Substitutions in a minibinder against a nucleotidyltransferase-like protein

The target was a nucleotidyltransferase-like protein from Marinomonas foliarum.

Target sequence: MVIEFMLTKLPEGTEVYVFGSFINTASPNDLDILFLYDPSKCLPQNAYKEHLSFIEYLEVCSELKVDATLLTYEEQLESNFLAISKAIPVNECEELTKRFTRINYSLRSKFAAERGVSLTTIITIF

Starting binder sequence: SLSEEEEELFEDFMEFMQEELDELKEKLEEEDDEEVIEELKEQIRILIAIPNGNVMWFSLVVLPRQ

Structure prediction before any mutation:
Amino acid sequence: MVIEFMLTKLPEGTEVYVFGSFINTASPNDLDILFLYDPSKCLPQNAYKEHLSFIEYLEVCSELKVDATLLTYEEQLESNFLAISKAIPVNECEELTKRFTRINYSLRSKFAAERGVSLTTIITIF
Amino acid sequence: SLSEEEEELFEDFMEFMQEELDELKEKLEEEDDEEVIEELKEQIRILIAIPNGNVMWFSLVVLPRQ
Repeated sequence: MVIEFMLTKLPEGTEVYVFGSFINTASPNDLDILFLYDPSKCLPQNAYKEHLSFIEYLEVCSELKVDATLLTYEEQLESNFLAISKAIPVNECEELTKRFTRINYSLRSKFAAERGVSLTTIITIF
Repeated sequence: SLSEEEEELFEDFMEFMQEELDELKEKLEEEDDEEVIEELKEQIRILIAIPNGNVMWFSLVVLPRQ
């Protein structure tokens, strides 16, 4: 049986940040995301495609349209985008972390109950 | 960082996810109500996105890979 889940990695060395209204307001209309990537690991012409599965994941977890900006490290240095946008790493965004935890909780709880596995063990792995 | 036990648990989780997906697809095939059909399609899209996104999300949290 072919599993439809295609597990892919983000390109090596990719950094992901959130900026804009999601971190500045209580009722954002979209989720502004910055991907910083290494062009030796991900060709610029393929950048959107290489990050699309994570963009879709972020849309699922946030329930907002993701507005993705993709910059090479050199482009970030030239534009000073991180400082100007006051972007923070996605893992430092408490609201996104809460949403990711919420969407995963019911599936992991069901799996733990059906397989007789501790939920704590599951959370520490995936 | 892959212990043998952790790999087996992940494989079991992926099997569980496949079972959940198959159940949704069966419900979709039986359904005639357009509103419910769209809800099922959305649930399927969400379910497909979660395992891959979780792996990528945890790789960004500055935790050792398991």

All structures and binding effects here were predicted, not measured, and experiments might disagree.

Step 1. Changing the binder's asparagine 54 to threonine, methionine 56 to glycine and leucine 60 to isoleucine, all in its second helix, was predicted to be tolerated. Position 54 gave up hydrogen bonds to target Tyr57 and Asn104, Gly56 only grazed the surface methionine had covered, and Ile60 still met target Val16 and Phe54. The contacts did not explain why these losses cost so little. Without a gain, the starting sequence remained the working design.

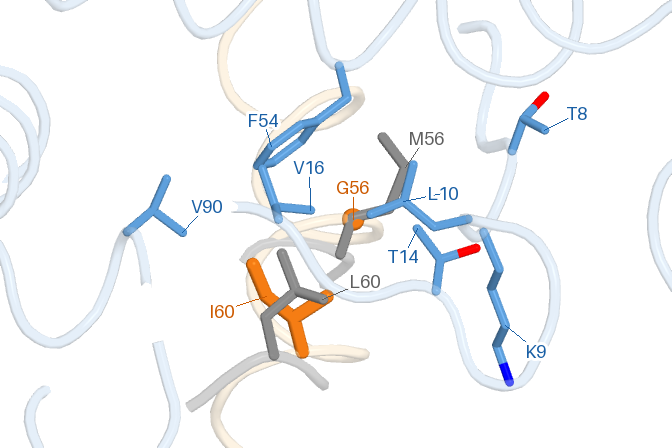
Leucine 60 to isoleucine and methionine 56 to glycine near target Leu10, Val16 and Phe54, with old side chains gray, new ones orange and target residues blue. In every panel, a dashed line is a polar contact in that particular model; only those that persist from model to model count as bonds in the text.

Step 2. With phenylalanine 13 to tyrosine and glutamate 19 to glycine, both in the first helix, computed binding went up. Tyr13 preserved the aromatic packing against target Phe111 and Phe126. Removing the glutamate sacrificed a salt bridge to target Arg115 but also took a negative charge away from target Glu114, perhaps a worthwhile exchange. Both substitutions entered the working design.

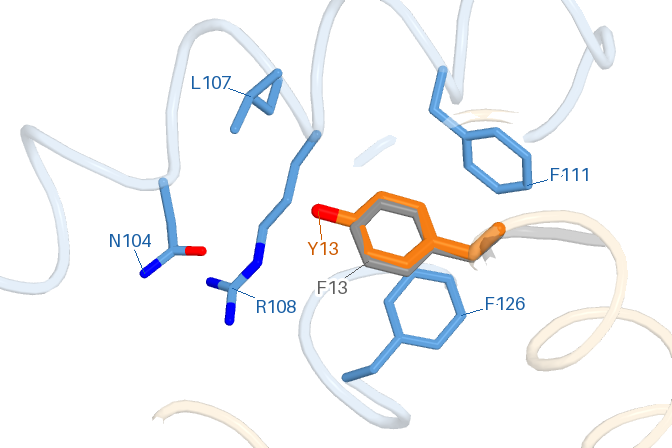
Phenylalanine 13 to tyrosine beside target Phe111 and Phe126.

Step 3. Aspartate 22 to glutamate, tryptophan 57 to leucine and phenylalanine 58 to tryptophan were together predicted to stabilize the complex. Leu57 held on to target Phe54, Tyr57 and Phe100 but no longer reached Val90 or Asn91. Trp58 only brushed target Ile125, and Glu22 had no lasting partner. Elsewhere, binder Asn52 made backbone hydrogen bonds and Tyr13 reached target Arg108, so the benefit may have been indirect. All three were kept.

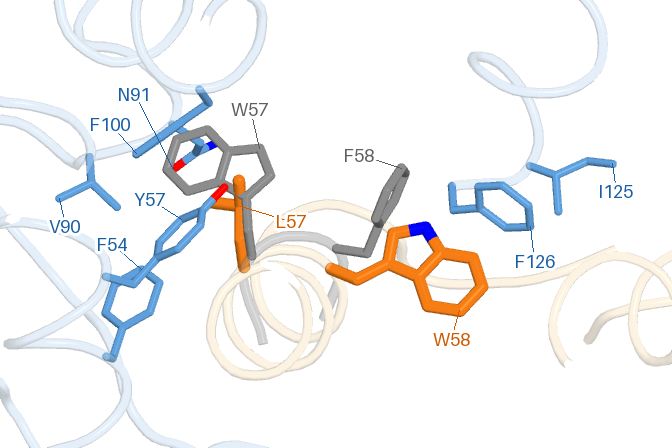
Tryptophan 57 to leucine and phenylalanine 58 to tryptophan among target Phe54, Tyr57, Phe100 and Ile125.

Step 4. Glutamine 18 to lysine with arginine 45 to tyrosine was predicted to be severely damaging. Gln18, in the first helix, had rested against target Val2, while Arg45, in the second, had just reached target Val60. The variant could not be placed reliably on the target, and such light contacts hardly explained why. It was set aside.

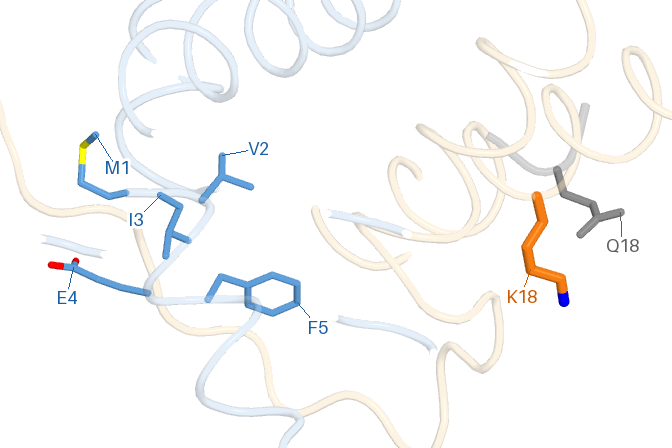
Glutamine 18 to lysine near target Val2, Ile3 and Glu4.

Step 5. After glutamate 20 to tyrosine, valine 55 to isoleucine and serine 59 to glycine, computed binding fell steeply, leaving no trustworthy arrangement. Glu20 had formed a salt bridge with target Lys110, which tyrosine could not replace. Val55 and Ser59 had lain against the target loop around Lys9, and glycine may also have loosened the second helix. None was retained.

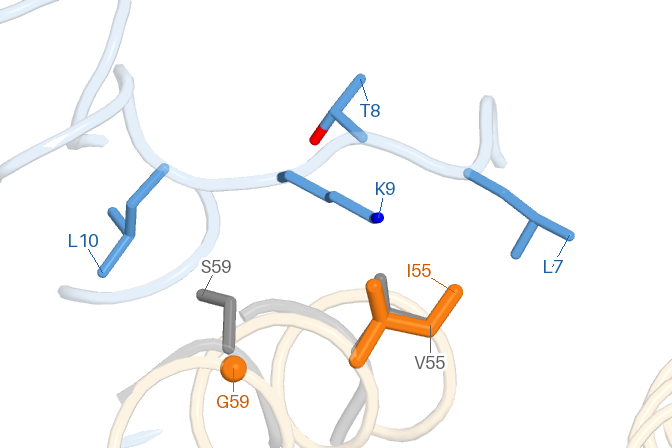
Valine 55 to isoleucine and serine 59 to glycine along target Leu7 to Leu10.

Step 6. Leucine 9 to alanine, aspartate 12 to serine and glutamate 20 to aspartate were predicted to destabilize the complex greatly, and were dropped. No dependable binding geometry emerged. Leu9 had packed against target Phe111, Val117 and Ile122, while the acids had paired with target Arg115 and Lys110. Trimming all three plausibly weakened the first helix's hydrophobic and electrostatic hold at once.

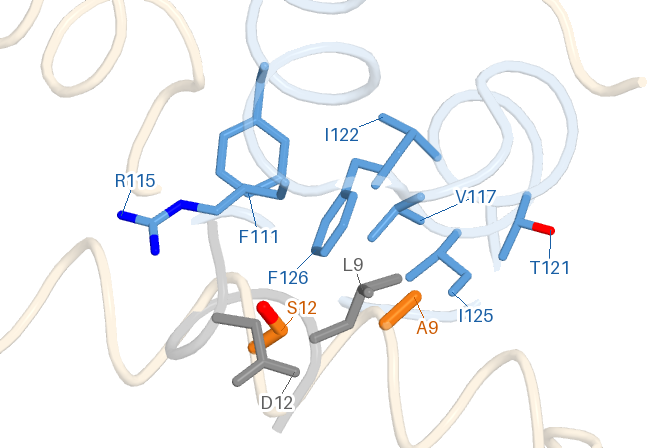
Leucine 9 to alanine and aspartate 12 to serine facing target Phe111, Arg115 and Ile122.

Step 7. Leucine 9 to methionine and isoleucine 46 to threonine sent computed binding sharply down, with the binder's position left uncertain. Flexible methionine may have fitted the patch around target Phe111 less well, or polar threonine may have been a poor partner for target Val60, which Ile46 had contacted from the second helix. The working design stood.

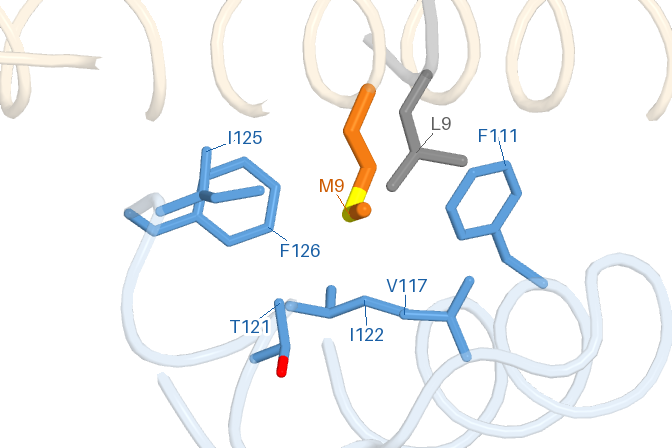
Leucine 9 to methionine near target Phe111, Val117 and Ile122.

Step 8. Leucine 2 to phenylalanine, glutamate 6 to aspartate and leucine 47 to glutamate were predicted to be highly damaging. Phe2, in the opening loop, lost a faint contact with target Ile125, which Asp6 still reached. Glu47 remained against target Leu107, setting a charge on a hydrophobic surface, a likely cost because carboxylates resist losing their water. The set was rejected.

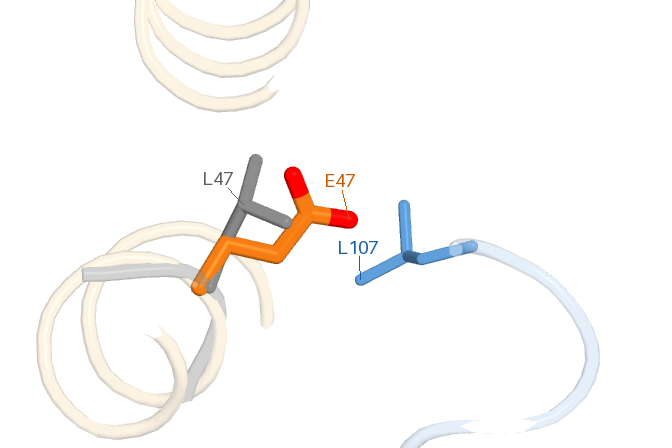
Leucine 47 to glutamate against target Leu107.

Step 9. For lysine 25 to glutamine with isoleucine 46 to leucine, the prediction was a strongly destabilized complex. Glutamine could not maintain the first helix's salt bridge to target Glu4, and leucine changed the branching next to target Val60. With no credible placement of the variant, either explanation stayed tentative, and neither substitution was adopted.

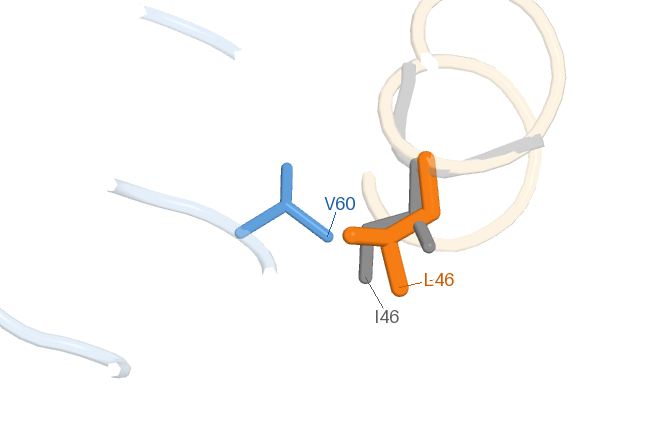
Isoleucine 46 to leucine near target Val60, with the variant laid onto the earlier design's pose.

Step 10. Computed binding went down with leucine 47 to glutamine, methionine 56 to serine and tryptophan 58 to tyrosine. Ser56 hydrogen-bonded to the backbone of target Leu10 but covered less surface, and Tyr58 skimmed target Ile125 as tryptophan had. Since even glycine had been accepted at position 56, polar Gln47 against target Leu107 seemed the likelier liability. The working design was unchanged.

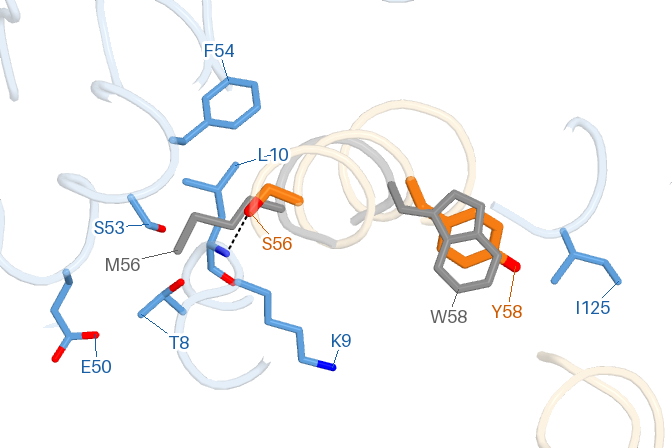
Methionine 56 to serine and tryptophan 58 to tyrosine near target Leu10, Phe54 and Ile125.

Step 11. Asparagine 54 to glycine, leucine 57 to phenylalanine and leucine 60 to valine were predicted to do heavy damage and were discarded. Asn54 had hydrogen-bonded to target Tyr57 and Asn104, and both leucines had pressed against target Phe54. The variant had no reliable docked structure. Crowding at position 57 seemed doubtful, since tryptophan had once fitted there, but glycine and valine could have weakened the helix.

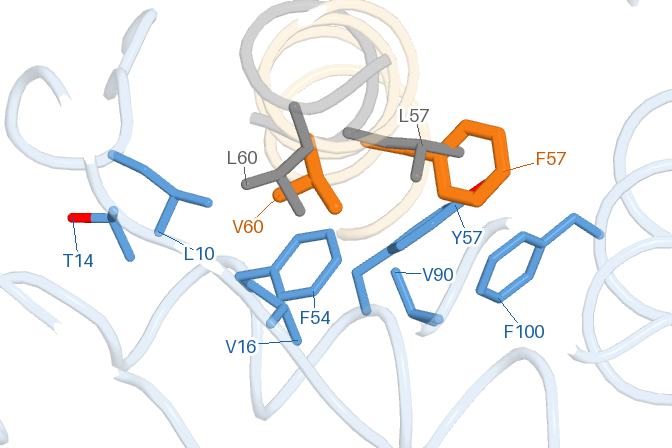
Leucine 60 to valine and leucine 57 to phenylalanine around target Val16, Phe54 and Phe100.

Step 12. Arginine 45 to tyrosine, proline 51 to isoleucine and valine 55 to glutamine were predicted to be highly advantageous. The direct contacts offered little explanation: Tyr45 grazed target Glu56 and Val60, Ile51 lost proline's contact with target Phe5, and Gln55 kept only target Lys9. Removing proline may have relaxed the second helix, where Asn54 now bonded to target Arg108 and Trp58 settled against target Ile125. All three joined the working design, including the tyrosine from the discarded pair in step 4.

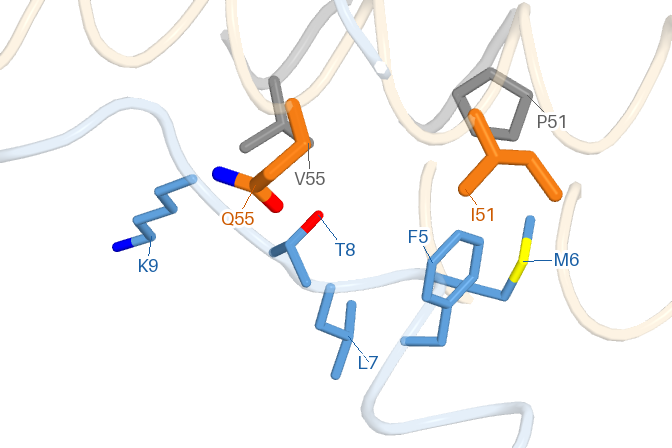
Valine 55 to glutamine and proline 51 to isoleucine along target Phe5 to Lys9.

Step 13. Leucine 9 to alanine, lysine 25 to arginine and glutamine 55 to glutamate lowered computed binding. Arg25 found the backbone of target Ile3, and Glu55 formed a salt bridge with target Lys9. However, Ala9 scarcely reached the hydrophobic patch leucine had filled, and binder Asp12 lost its bridge to target Arg115. The new polar contacts apparently did not compensate, and the set was left behind.

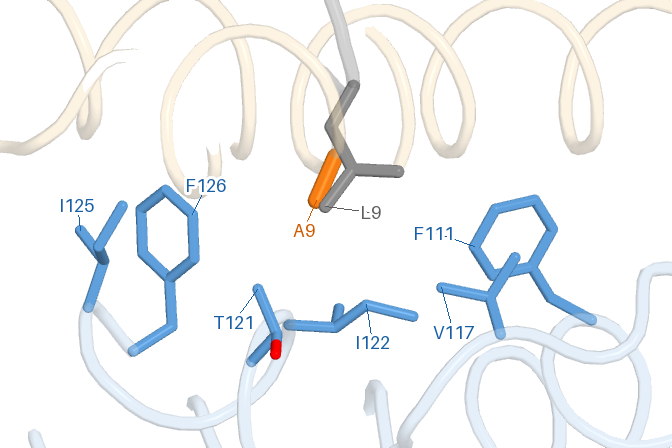
Leucine 9 to alanine facing target Phe111, Ile122 and Phe126.

Step 14. With tyrosine 13 to serine, leucine 21 to tyrosine and glycine 53 to alanine, a large destabilization was predicted, and no convincing complex formed. Serine lacked the ring that had packed against target Arg108, Phe111 and Phe126. Alanine may also have crowded target Phe54 and Tyr57, while Leu21 had lacked a steady partner. Nothing was carried forward.

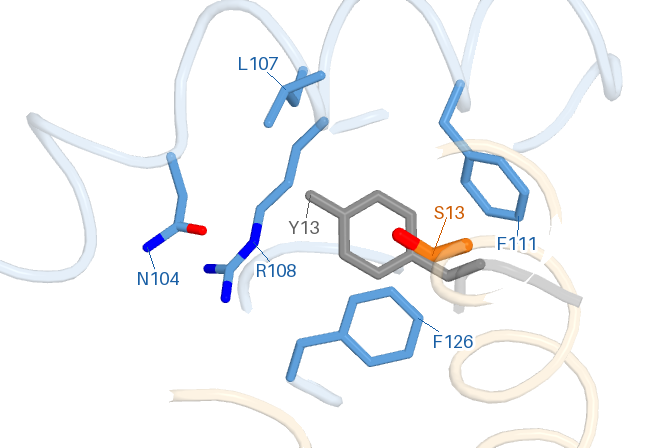
Tyrosine 13 to serine near target Arg108, Phe111 and Phe126, with the variant laid onto the earlier design's pose.

Step 15. Leucine 21 to phenylalanine and isoleucine 50 to arginine drove computed binding far down. Phe21 gained packing against target Phe5, but Arg50 traded hydrophobic contact with target Ile103 and Leu107 for a backbone hydrogen bond, and binder Leu47 slipped off Leu107 too. A charge probably suited this nonpolar surface poorly. The pair was rejected.

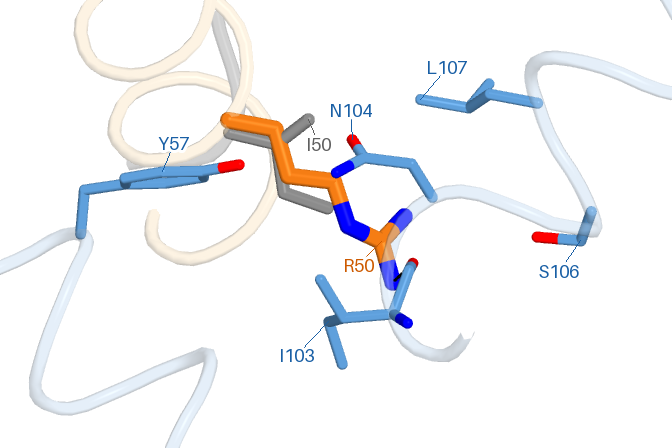
Isoleucine 50 to arginine beside target Ile103 and Leu107.

Step 16. Phenylalanine 10 to tyrosine, leucine 47 to isoleucine and methionine 56 to phenylalanine left computed binding about level. Tyr10 stayed on target Phe126 and Ile47 on target Leu107, preserving the packing. Phe56 reached target Leu10 and Val16 as binder Leu60 lost them, apparently redistributing contact. The working design stayed as it was.

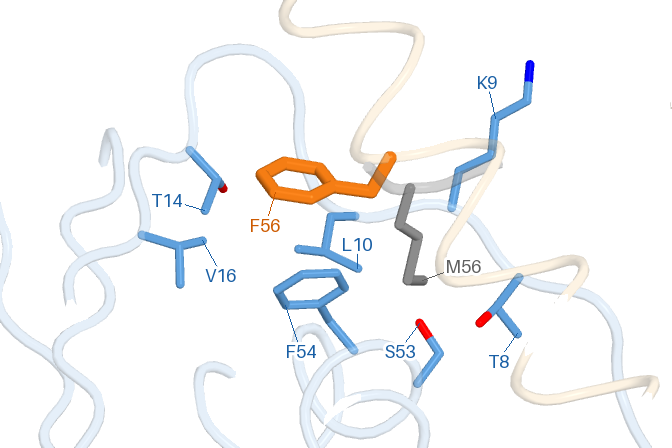
Methionine 56 to phenylalanine near target Leu10, Val16 and Phe54.

Step 17. Isoleucine 50 to leucine with methionine 56 to aspartate was predicted to be tolerated, though without a gain to keep. Leu50 maintained hydrophobic packing, now against target Tyr57 and Ile103. Asp56 lay against target Lys9, Leu10 and Phe54 and accepted a hydrogen bond from the Leu10 backbone, which may have helped accommodate its charge.

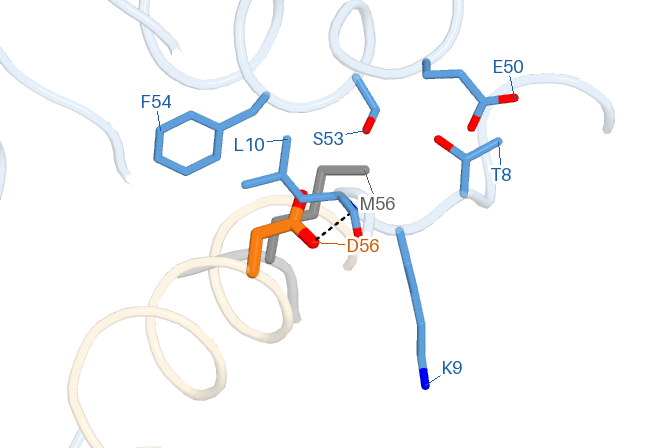
Methionine 56 to aspartate near target Lys9, Leu10 and Phe54.

Step 18. Leucine 21 to isoleucine and asparagine 52 to isoleucine were predicted to destabilize the complex and were not kept. Position 21 still had no lasting contact. Position 52 shifted from target Ser53 to Thr8, while binder Ile50 lost target Leu107 and Asn54 exchanged target Arg108 for Tyr57. The branched side chain at 52 may have nudged the second helix out of position.

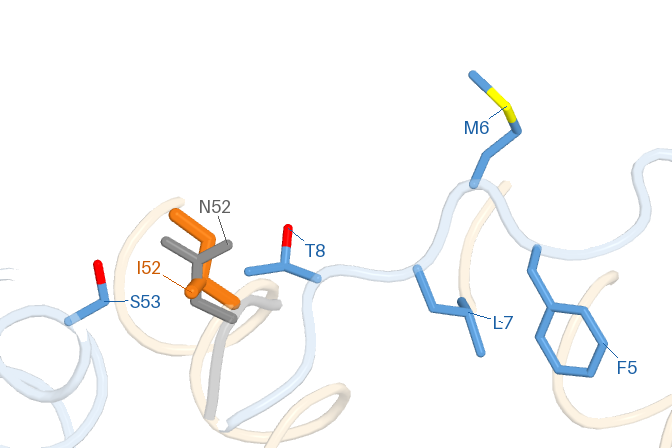
Asparagine 52 to isoleucine near target Thr8 and Ser53.

The best design came from step 12 and added its substitutions to those of steps 2 and 3. Its modelled interface was confident, and its computed binding far exceeded the start's.

Final binder sequence: SLSEEEEELFEDYMEFMQGELEELKEKLEEEDDEEVIEELKEQIYILIAIINGNQMLWSLVVLPRQ

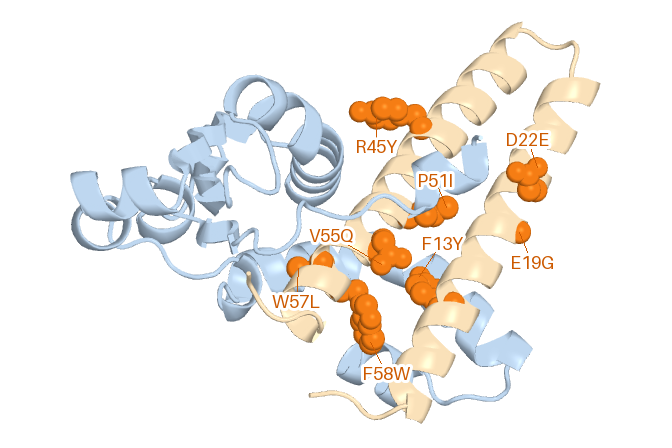
The whole final complex, with the target pale blue, the binder pale orange and side chains that differ from the start as orange spheres.

Because substitutions always came in groups, the preferences at individual positions remained inferences. On the binder's first helix, the predictions favored leucine at 9 and aromatics at 10 and 13 against the target patch around Phe111 and Phe126, supported by Phe16. Binder Asp12 and Glu20 supplied acidic partners for target Arg115 and Lys110.

On the second helix, they favored isoleucine at 46, aliphatic side chains at 47 and 50 for target Leu107 and Ile103, and leucines at 57 and 60 around target Phe54. The best combination also had asparagines at 52 and 54, tryptophan at 58, tyrosine at 45, glutamine at 55 and no proline at 51. Position 56 accepted small, aromatic or acidic residues despite its broad contact. The predictions argued against shrinking positions 9 or 13, disturbing the acids at 12 and 20, and placing polar or charged side chains against target Leu107 and Ile103.